A phenylalanine on a helix, close to a strand with backbone available for pairing, marks this site on a SnoaL-like domain-containing protein from Pseudonocardiaceae.

Target sequence: MPERTKATLDEFFRRMSTGDTDGATELFADSVAWDIPGATDLVPWIGPRRNRAEIREFYDLLDKGLIKDRFDVERVFVDGPHAVAVGRLRSTIRSTGKVIQTAFSLEFEVDDDGRITKYLMLEDSWHVANAVQP

Starting 94-residue minibinder: RVIRIPSRAVNEIMDEVLDEAEARGLDEDDGFAFVTDELARRGPQARDRAEYLREGRREALAADDTGPDAGPFSFAGMLEFRDERRRHRRERAA

In silico complex, binder last:
């Protein structure tokens, strides 16, 4: 179980590192508990999502909305099917030119087939909402 | 160790430098040195990537871990990542 969870996360980050967001999406189960909480009325790419099609839309909206300047995963904790990655990121909002710098945590759950069933990203949501506004 | 996910821009520069290193027929150690030296000359994001790679390689060598499992911290691994980026780009364009 911990080995499967770690292997799935390693592969997820590897696919993200090669720019393979379609491949990264394929690591999710058909039904997923996904969320990036915050001001969903202001920030197009955040909020709950339920399946791989909605996750693909997230990656498209993210690419349209910002430039990823830095995304550092500083430590990963694994406990059975559960994992938490913690780190820091920096992004530039395309529409405003404002810069987001925030810590984040990213909680995963991985099922017996090695598919991601939970993706909860927490960050400074006020900072993100402020950055998307002129 | 920090997992630093490279930006699209950094990956594009990396691919160009890897092509040059491969064309020169460099071995593992010379290839790694060439790639990181060239990255260090290609602006602040690429320099940051070179420093990240150098630190990771120092740690891998200290642990006597230079095999395929060294990931991006070996010249062979860098070439594998480049080849995957190209395959993915072709598949998405199709």
């Amino acid at each position: 179980m911990p080995e499967r969870t770690k292997a799935t996360l390693d592969e997820f980050f590897r696919r993200m590192s090669t720019g393979d967001t379609d491949g990264a999406t394929e690591l999710f189960a058909d039904s997923v508990a996904w969320d990036i909480p915050g001001a969903t009325d202001l920030v197009p790419w955040i909020g709950p999502r339920r399946n791989r099609a909605e996750i693909r839309e997230f990656y498209d909206l993210l690419d349209k909305g910002l430039i990823k300047d830095r995304f550092d995963v500083e430590r990963v904790f694994v406990d059975g099917p559960h994992a938490v990655a913690v780190g820091r990121l920096r992004s530039t909002i395309r529409s405003t030119g404002k810069v987001i710098q925030t810590a984040f945590s990213l909680e995963f759950e991985v099922d017996d087939d090695g598919r991601i069933t939970k993706y909860l990203m927490l960050e400074d949501s006020w900072h993100v909402a402020n950055a998307v506004q002129p | 160790r920090v997992i630093r996910i490279p930006s699209r821009a950094v990956n594009e520069i990396m691919d160009e430098v890897l092509d040059e290193a491969e064309a020169r027929g460099l071995d593992e150690d010379d290839g790694f040195a060439f790639v990181t030296d060239e990255l260090a000359r290609r602006g602040p994001q690429a320099r940051d990537r070179a420093e990240y790679l150098r630190e990771g390689r120092r740690e891998a060598l200290a642990a006597d871990d230079t095999g395929p499992d060294a990931g991006p911290f070996s010249f062979a691994g860098m070439l594998e990542f480049r080849d995957e980026r190209r395959r993915h780009r072709r598949e998405r364009a199709a």

That residue, target Phe13, met binder Ile3, while the binder's short strand formed backbone hydrogen bonds with target Phe71 and Val73. Each variant below was made from the best design so far, called the template. All structures and outcomes were computed, and none was confirmed by experiment.

## Phe81 to Ala

Phe81, in the binder's fourth helix, lay against target Arg14 and Thr18. Relative to the starting design, the Ala variant was predicted to bind far better, and it became the template. Ala81 touched only Thr18, and the binder shifted: its Pro6 reached target Gly19, and its Arg8 gained a salt bridge to target Asp60. The bulky ring had probably prevented this seating.

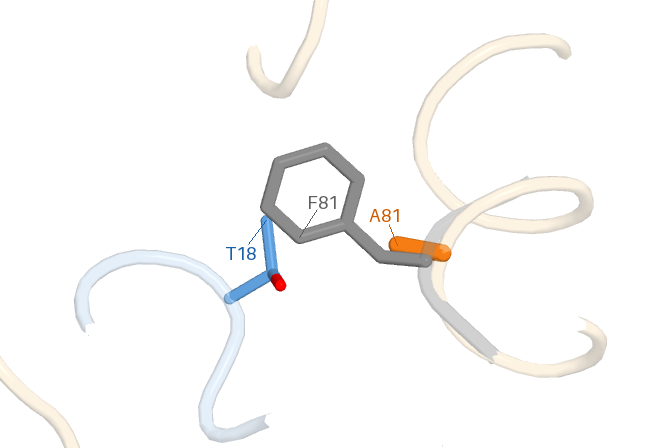
Phe81 to Ala near target Thr18, with the old side chain overlaid in gray, the new one in orange and the target in blue. In every panel, a dashed line is a polar contact in that particular model; only those that persist from model to model count as bonds in the text.

## Glu91 to Asp

Binder Glu91, further along that helix, sat near the like charge of target Glu26. The Asp variant was expected to bind about as well as the template and was not kept. The shorter side chain still left a negative charge near Glu26.

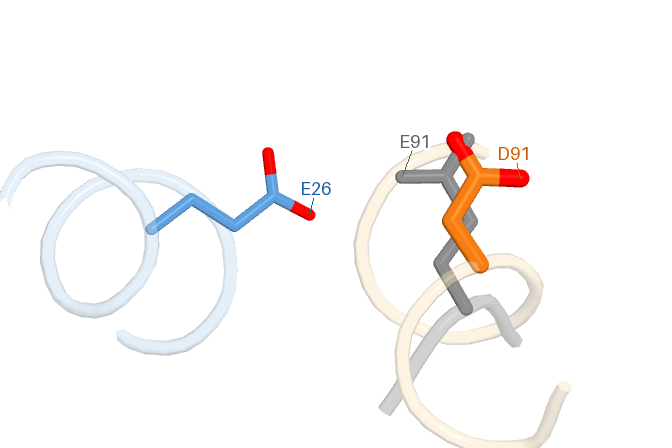
Glu91 to Asp, with target Glu26.

## Pro6 to Val

Pro6, in a binder loop, rested on target Ser17 and Gly19. The Val variant and the template bound about equally in the model, so Pro stayed. Val6 met target Thr18 instead, and binder Gln45 gained contacts with target Ile67 and Asp69, suggesting an even trade.

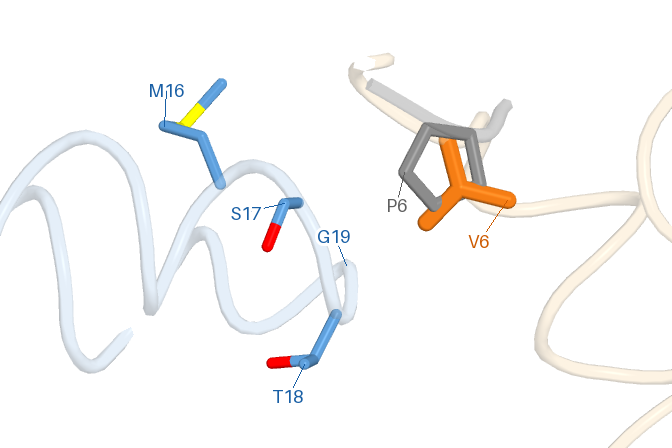
Pro6 to Val, with target Met16, Ser17, Thr18 and Gly19.

## Ala81 to Ile

Binder Ala81 touched target Thr18. In the Ile variant, the predicted interaction was weakened, and Ala was retained. Ile81 still met Thr18, but binder Pro6 left target Gly19 and binder Arg8 lost target Asp60. Like Phe, Ile was apparently too large for the seating that Ala allowed.

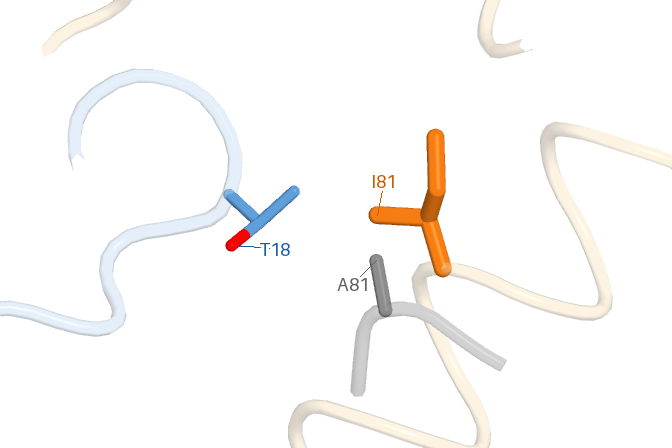
Ala81 to Ile, with target Thr18.

## Arg49 to His

Arg49, in the binder's third helix, hydrogen-bonded to the backbone of target Ser17. Judged against the template, the His variant's modelled hold was far looser, so Arg stayed. His49 found no steady partner, and the binder moved. Histidine was probably too short to replace arginine's reach to the backbone.

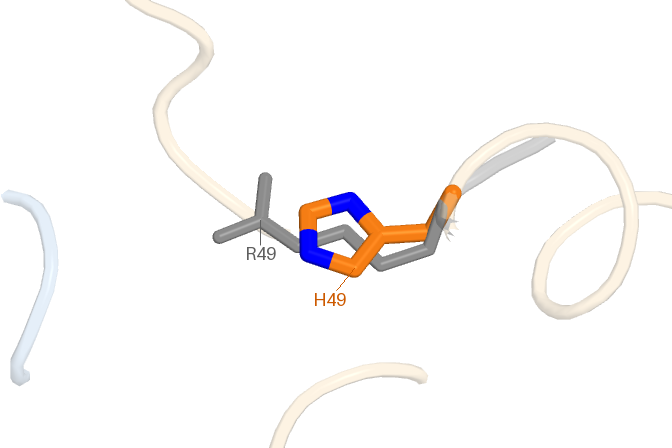
Arg49 to His in overlay, with no target residue near enough to draw.

## Glu91 to Arg

This change reversed the binder charge beside target Glu26. Carrying Arg91, the binder formed a weaker predicted interaction than the template and was set aside. Arg91 made no salt bridge and only grazed target Asp20. The binder shifted, losing the Pro6 contact with target Gly19 and the Arg8 bridge to target Asp60, which may have outweighed any relief of repulsion.

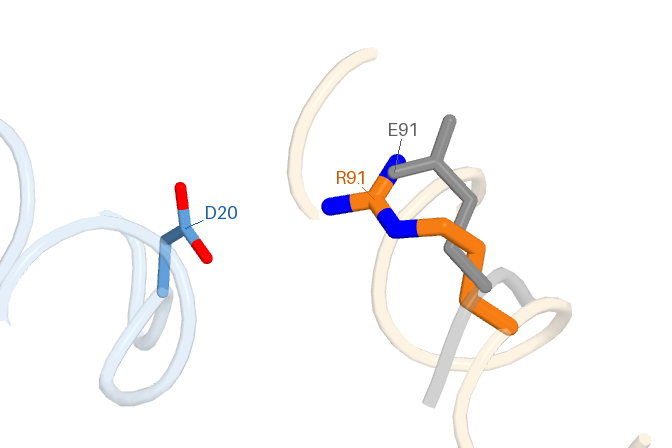
Glu91 to Arg in overlay, with target Asp20.

## Val2 to Pro

Val2, just before the binder's strand, leaned on target Asp72 and Glu74. Relative to the template, the Pro variant was predicted to bind far worse and was dropped. Pro2 only brushed target Val73 and Glu74, and the binder changed position. Proline restricts the backbone and lacks an amide hydrogen, which may have disturbed the approach to the paired strands.

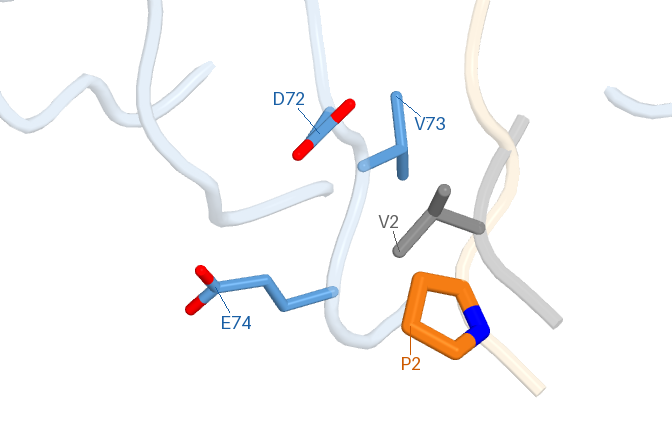
Val2 to Pro, with target Asp72, Val73 and Glu74.

## Glu91 to Lys

Binder Glu91, near target Glu26, was changed to lysine. This variant was expected to bind less avidly than the template, so Glu remained. Lys91 made no lasting contact, and the binder shifted much as it had with Arg. On this template, neither positive side chain paired with the nearby acid.

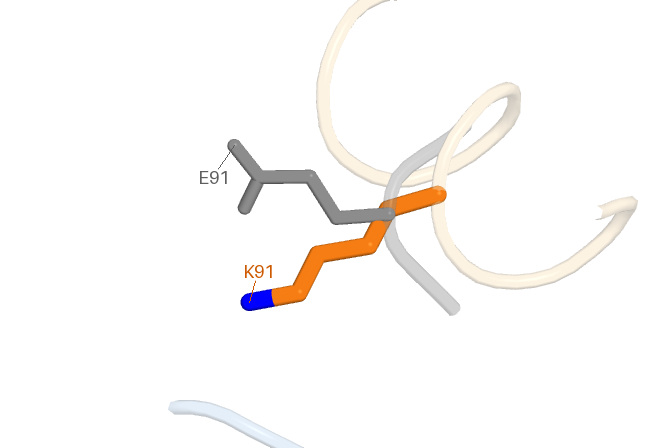
Glu91 to Lys in overlay, with no target residue near enough to draw.

## Arg4 to Ile

Arg4, in the binder's strand, formed a salt bridge with target Asp72 while lying against the like-charged target Arg70. The Ile variant and the template bound about the same in the model, and Arg was kept. Ile4 met target Asp69, and the strand pairing slid: binder Arg1 and Ile3 now bonded to target Val73 and Phe71, respectively. The new register seemingly compensated for the old.

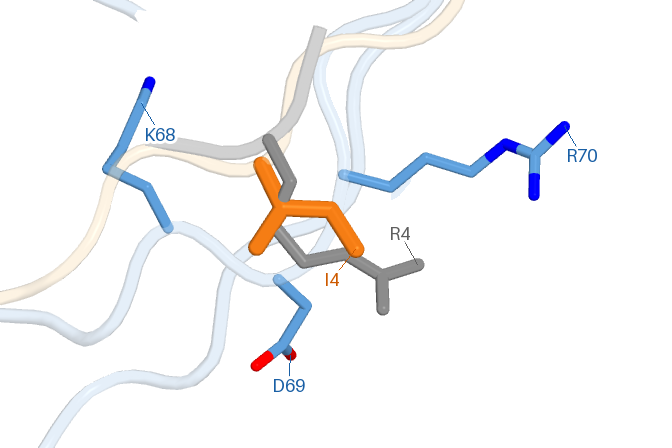
Arg4 to Ile in overlay, with target Lys68, Asp69 and Arg70.

## Ile3 to Lys

Binder Ile3 nestled against target Phe13 and Ser17, with its backbone bonded to target Val73. In the Lys variant, the predicted interaction was greatly weakened, and the change was rejected. The binder could not be placed reliably, so its contacts were unknown. A plausible cause was the cost of burying a charge beside Phe13.

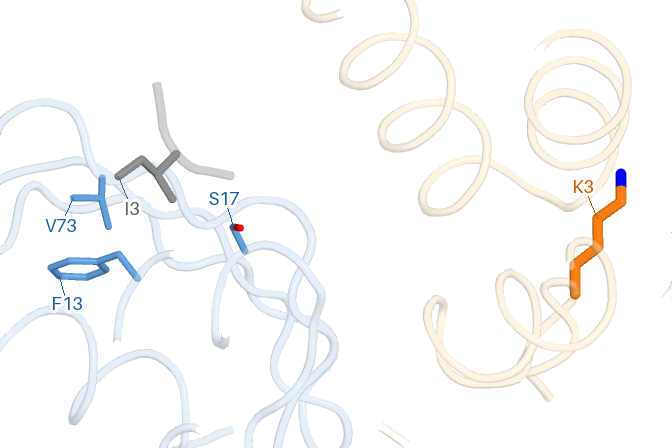
Ile3 to Lys, laid onto the template's pose, with target Phe13, Ser17 and Val73.

## Ile3 to Ala

The same binder side chain, beside target Phe13 and Ser17, was cut to a methyl group. The Ala variant's modelled hold was neither firmer nor looser than the template's, and Ile stayed. Ala3 lost the side-chain contacts but kept the backbone bond to target Val73, which binder Val2 now also engaged. Strand pairing may have mattered more here than hydrophobic bulk.

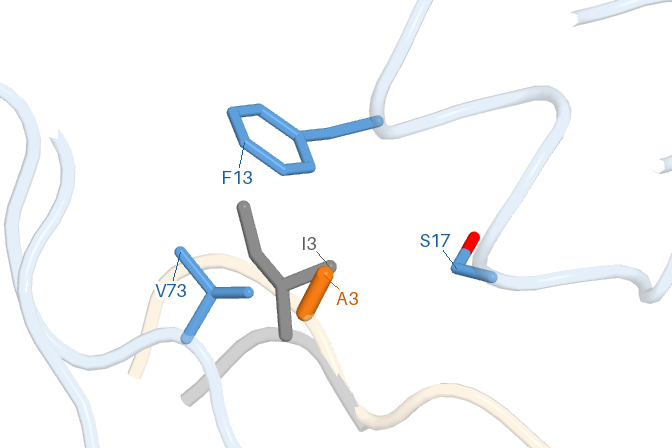
Ile3 to Ala, with target Phe13, Ser17 and Val73.

## Gln45 to Phe

Gln45, in the binder's third helix, skimmed target Ile67, Lys68 and Asp69. Carrying Phe there, the binder roughly matched the template in predicted strength, and the change was not adopted. The ring settled on Ile67 and Asp69, but this added contact brought no evident benefit.

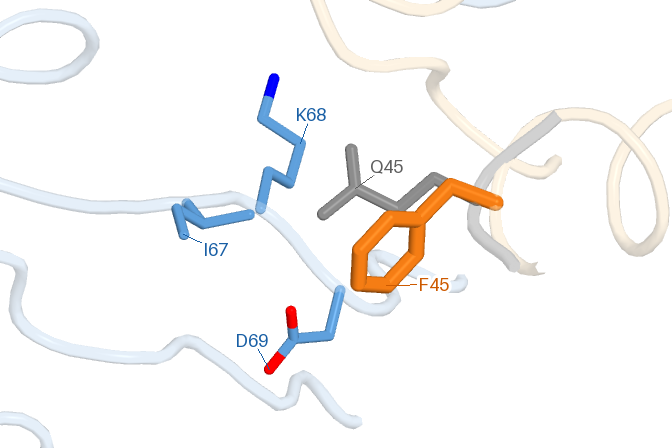
Gln45 to Phe, with target Ile67, Lys68 and Asp69.

## Gln45 to Arg

Binder Gln45, in light contact with that same target strand, was next changed to Arg. Relative to the template, predicted binding was about the same, so Gln stayed. Arg45 touched target Ile67 and formed a salt bridge with Asp69, but binder Arg89 lost its bridge to target Asp22, perhaps cancelling the gain.

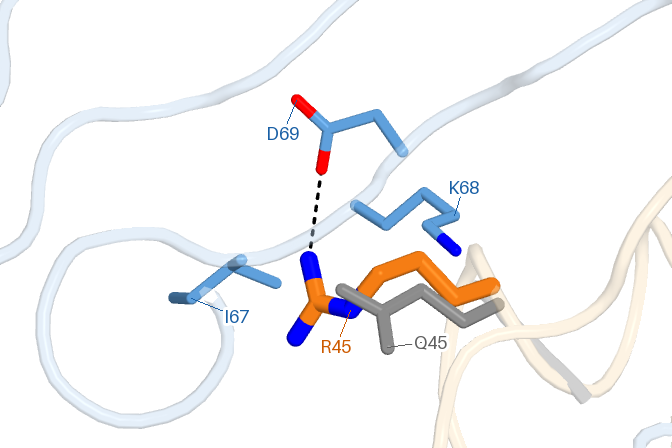
Gln45 to Arg, with target Ile67, Lys68 and Asp69.

## Asn11 to Val

Asn11, in the binder's first helix, lay against target Gly19 and hydrogen-bonded to its backbone. The Val variant was expected to bind more avidly and became the new template. Val11 only grazed target Thr18 and Gly19, while binder Gln45 gained a hydrogen bond to target Asp69. Releasing Gly19 may have let the binder settle better elsewhere.

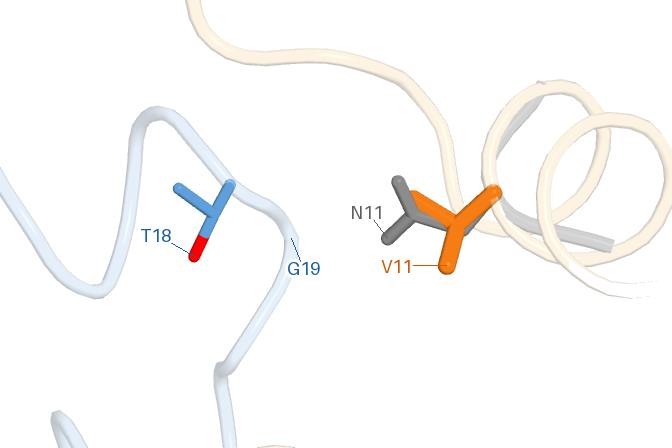
Asn11 to Val, with target Thr18 and Gly19.

## Ile5 to Leu

Ile5, in the binder's strand, contacted target Met16 and Phe71 and paired with the Phe71 backbone. The Leu variant and the template bound alike in the model, and Ile was retained. Leu5 preserved all these contacts, as might be expected of an equally sized hydrophobic residue.

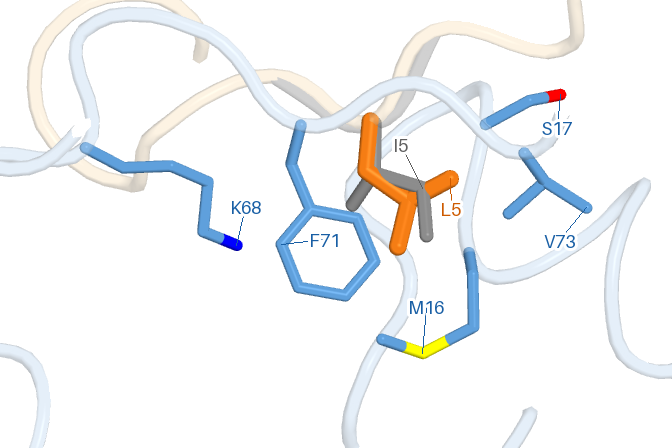
Ile5 to Leu, with target Met16, Ser17, Lys68, Phe71 and Val73.

## Val11 to Ser

Binder Val11 lightly touched target Thr18 and Gly19. In the Ser variant, the predicted interaction was preserved, and Val stayed. Ser11 made the same faint contacts, suggesting that the earlier gain came from removing Asn more than from adding a hydrophobic group.

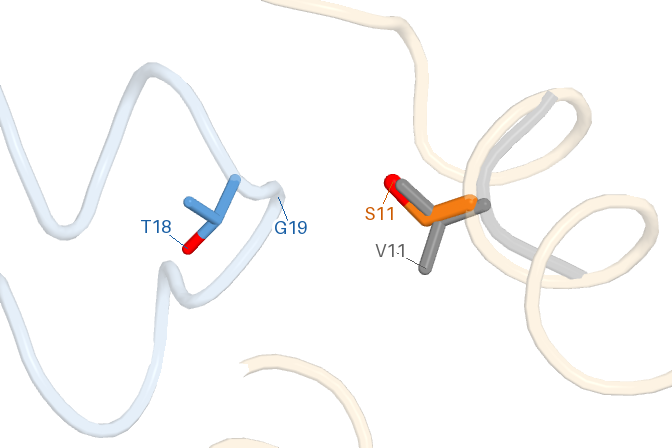
Val11 to Ser, with target Thr18 and Gly19.

## Glu20 to Arg

Glu20, in the binder's first helix, had no steady contact with the target. Judged against the template, the Arg variant's computed hold was about as firm, and the change was not kept. Arg20 also found no partner, and binder Arg89 lost its bridge to target Asp22 at no apparent cost.

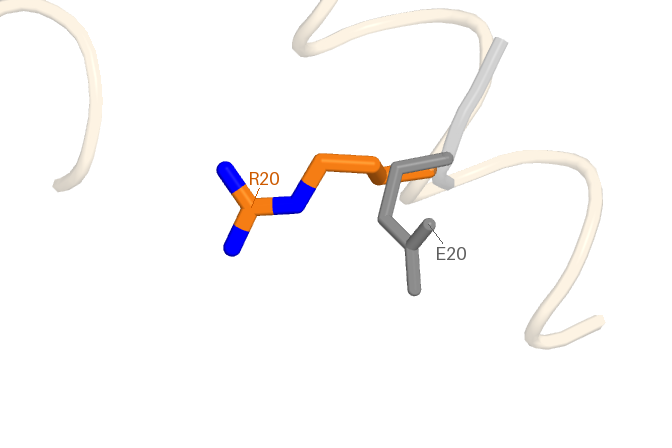
Glu20 to Arg, with no target residue near enough to draw.

## Glu91 to Arg alongside Val11

Binder Glu91 still sat near target Glu26 in the template containing Val11. Carrying Arg91, this binder formed a predicted interaction that matched the template's, so Glu remained. This time Arg91 did form a salt bridge with Glu26. The effect of a change can thus depend on its template, and even a completed charge pair may add little.

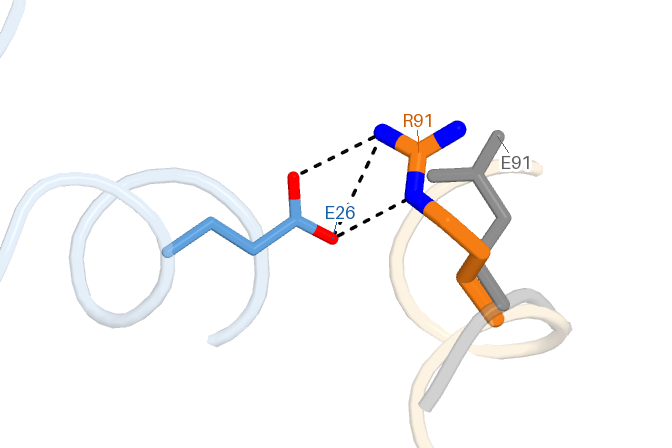
Glu91 to Arg, with target Glu26.

## The best design and what the target favored

The best design combined Phe81 to Ala with Asn11 to Val and was predicted to bind far better than the start, with a confidently modelled interface.

Final sequence: RVIRIPSRAVVEIMDEVLDEAEARGLDEDDGFAFVTDELARRGPQARDRAEYLREGRREALAADDTGPDAGPFSFAGMLEARDERRRHRRERAA

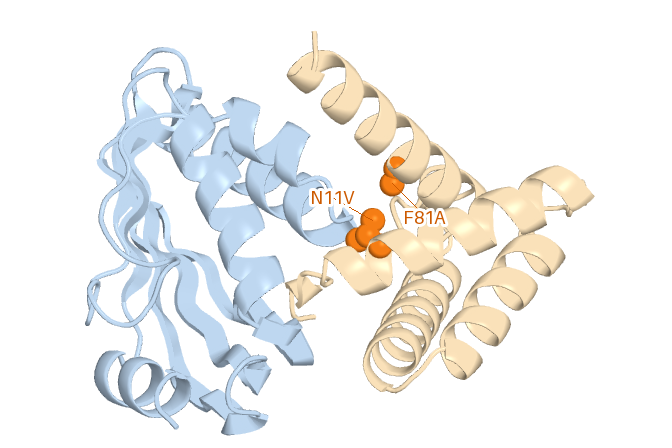
The final complex, with the target in pale blue, the binder in pale orange and the changed side chains, Ala81 and Val11, as orange spheres.

The predictions favored a binder strand paired with target Phe71 and Val73. Binder position 2 suited Val, position 3 accepted Ile or Ala near target Phe13, and position 5 accepted Ile or Leu against target Met16 and Phe71. Around this core, binder Arg49 reached the backbone of target Ser17. Salt bridges joined binder Arg8 to target Asp60 and Asp63, binder Asp48 to target Arg70, binder Glu84 to target Arg14, and binder Arg89 and Arg92 to target Asp22, although those binder residues were never varied.

Near target Thr18 and Gly19, the predictions preferred compact binder side chains: Ala at 81, and Val or Ser at 11. They disfavored bulk at 81, Pro at 2, Lys at 3 and His at 49. Extra contacts from position 45 brought no predicted gain, and a positive charge at 91 was neutral at best.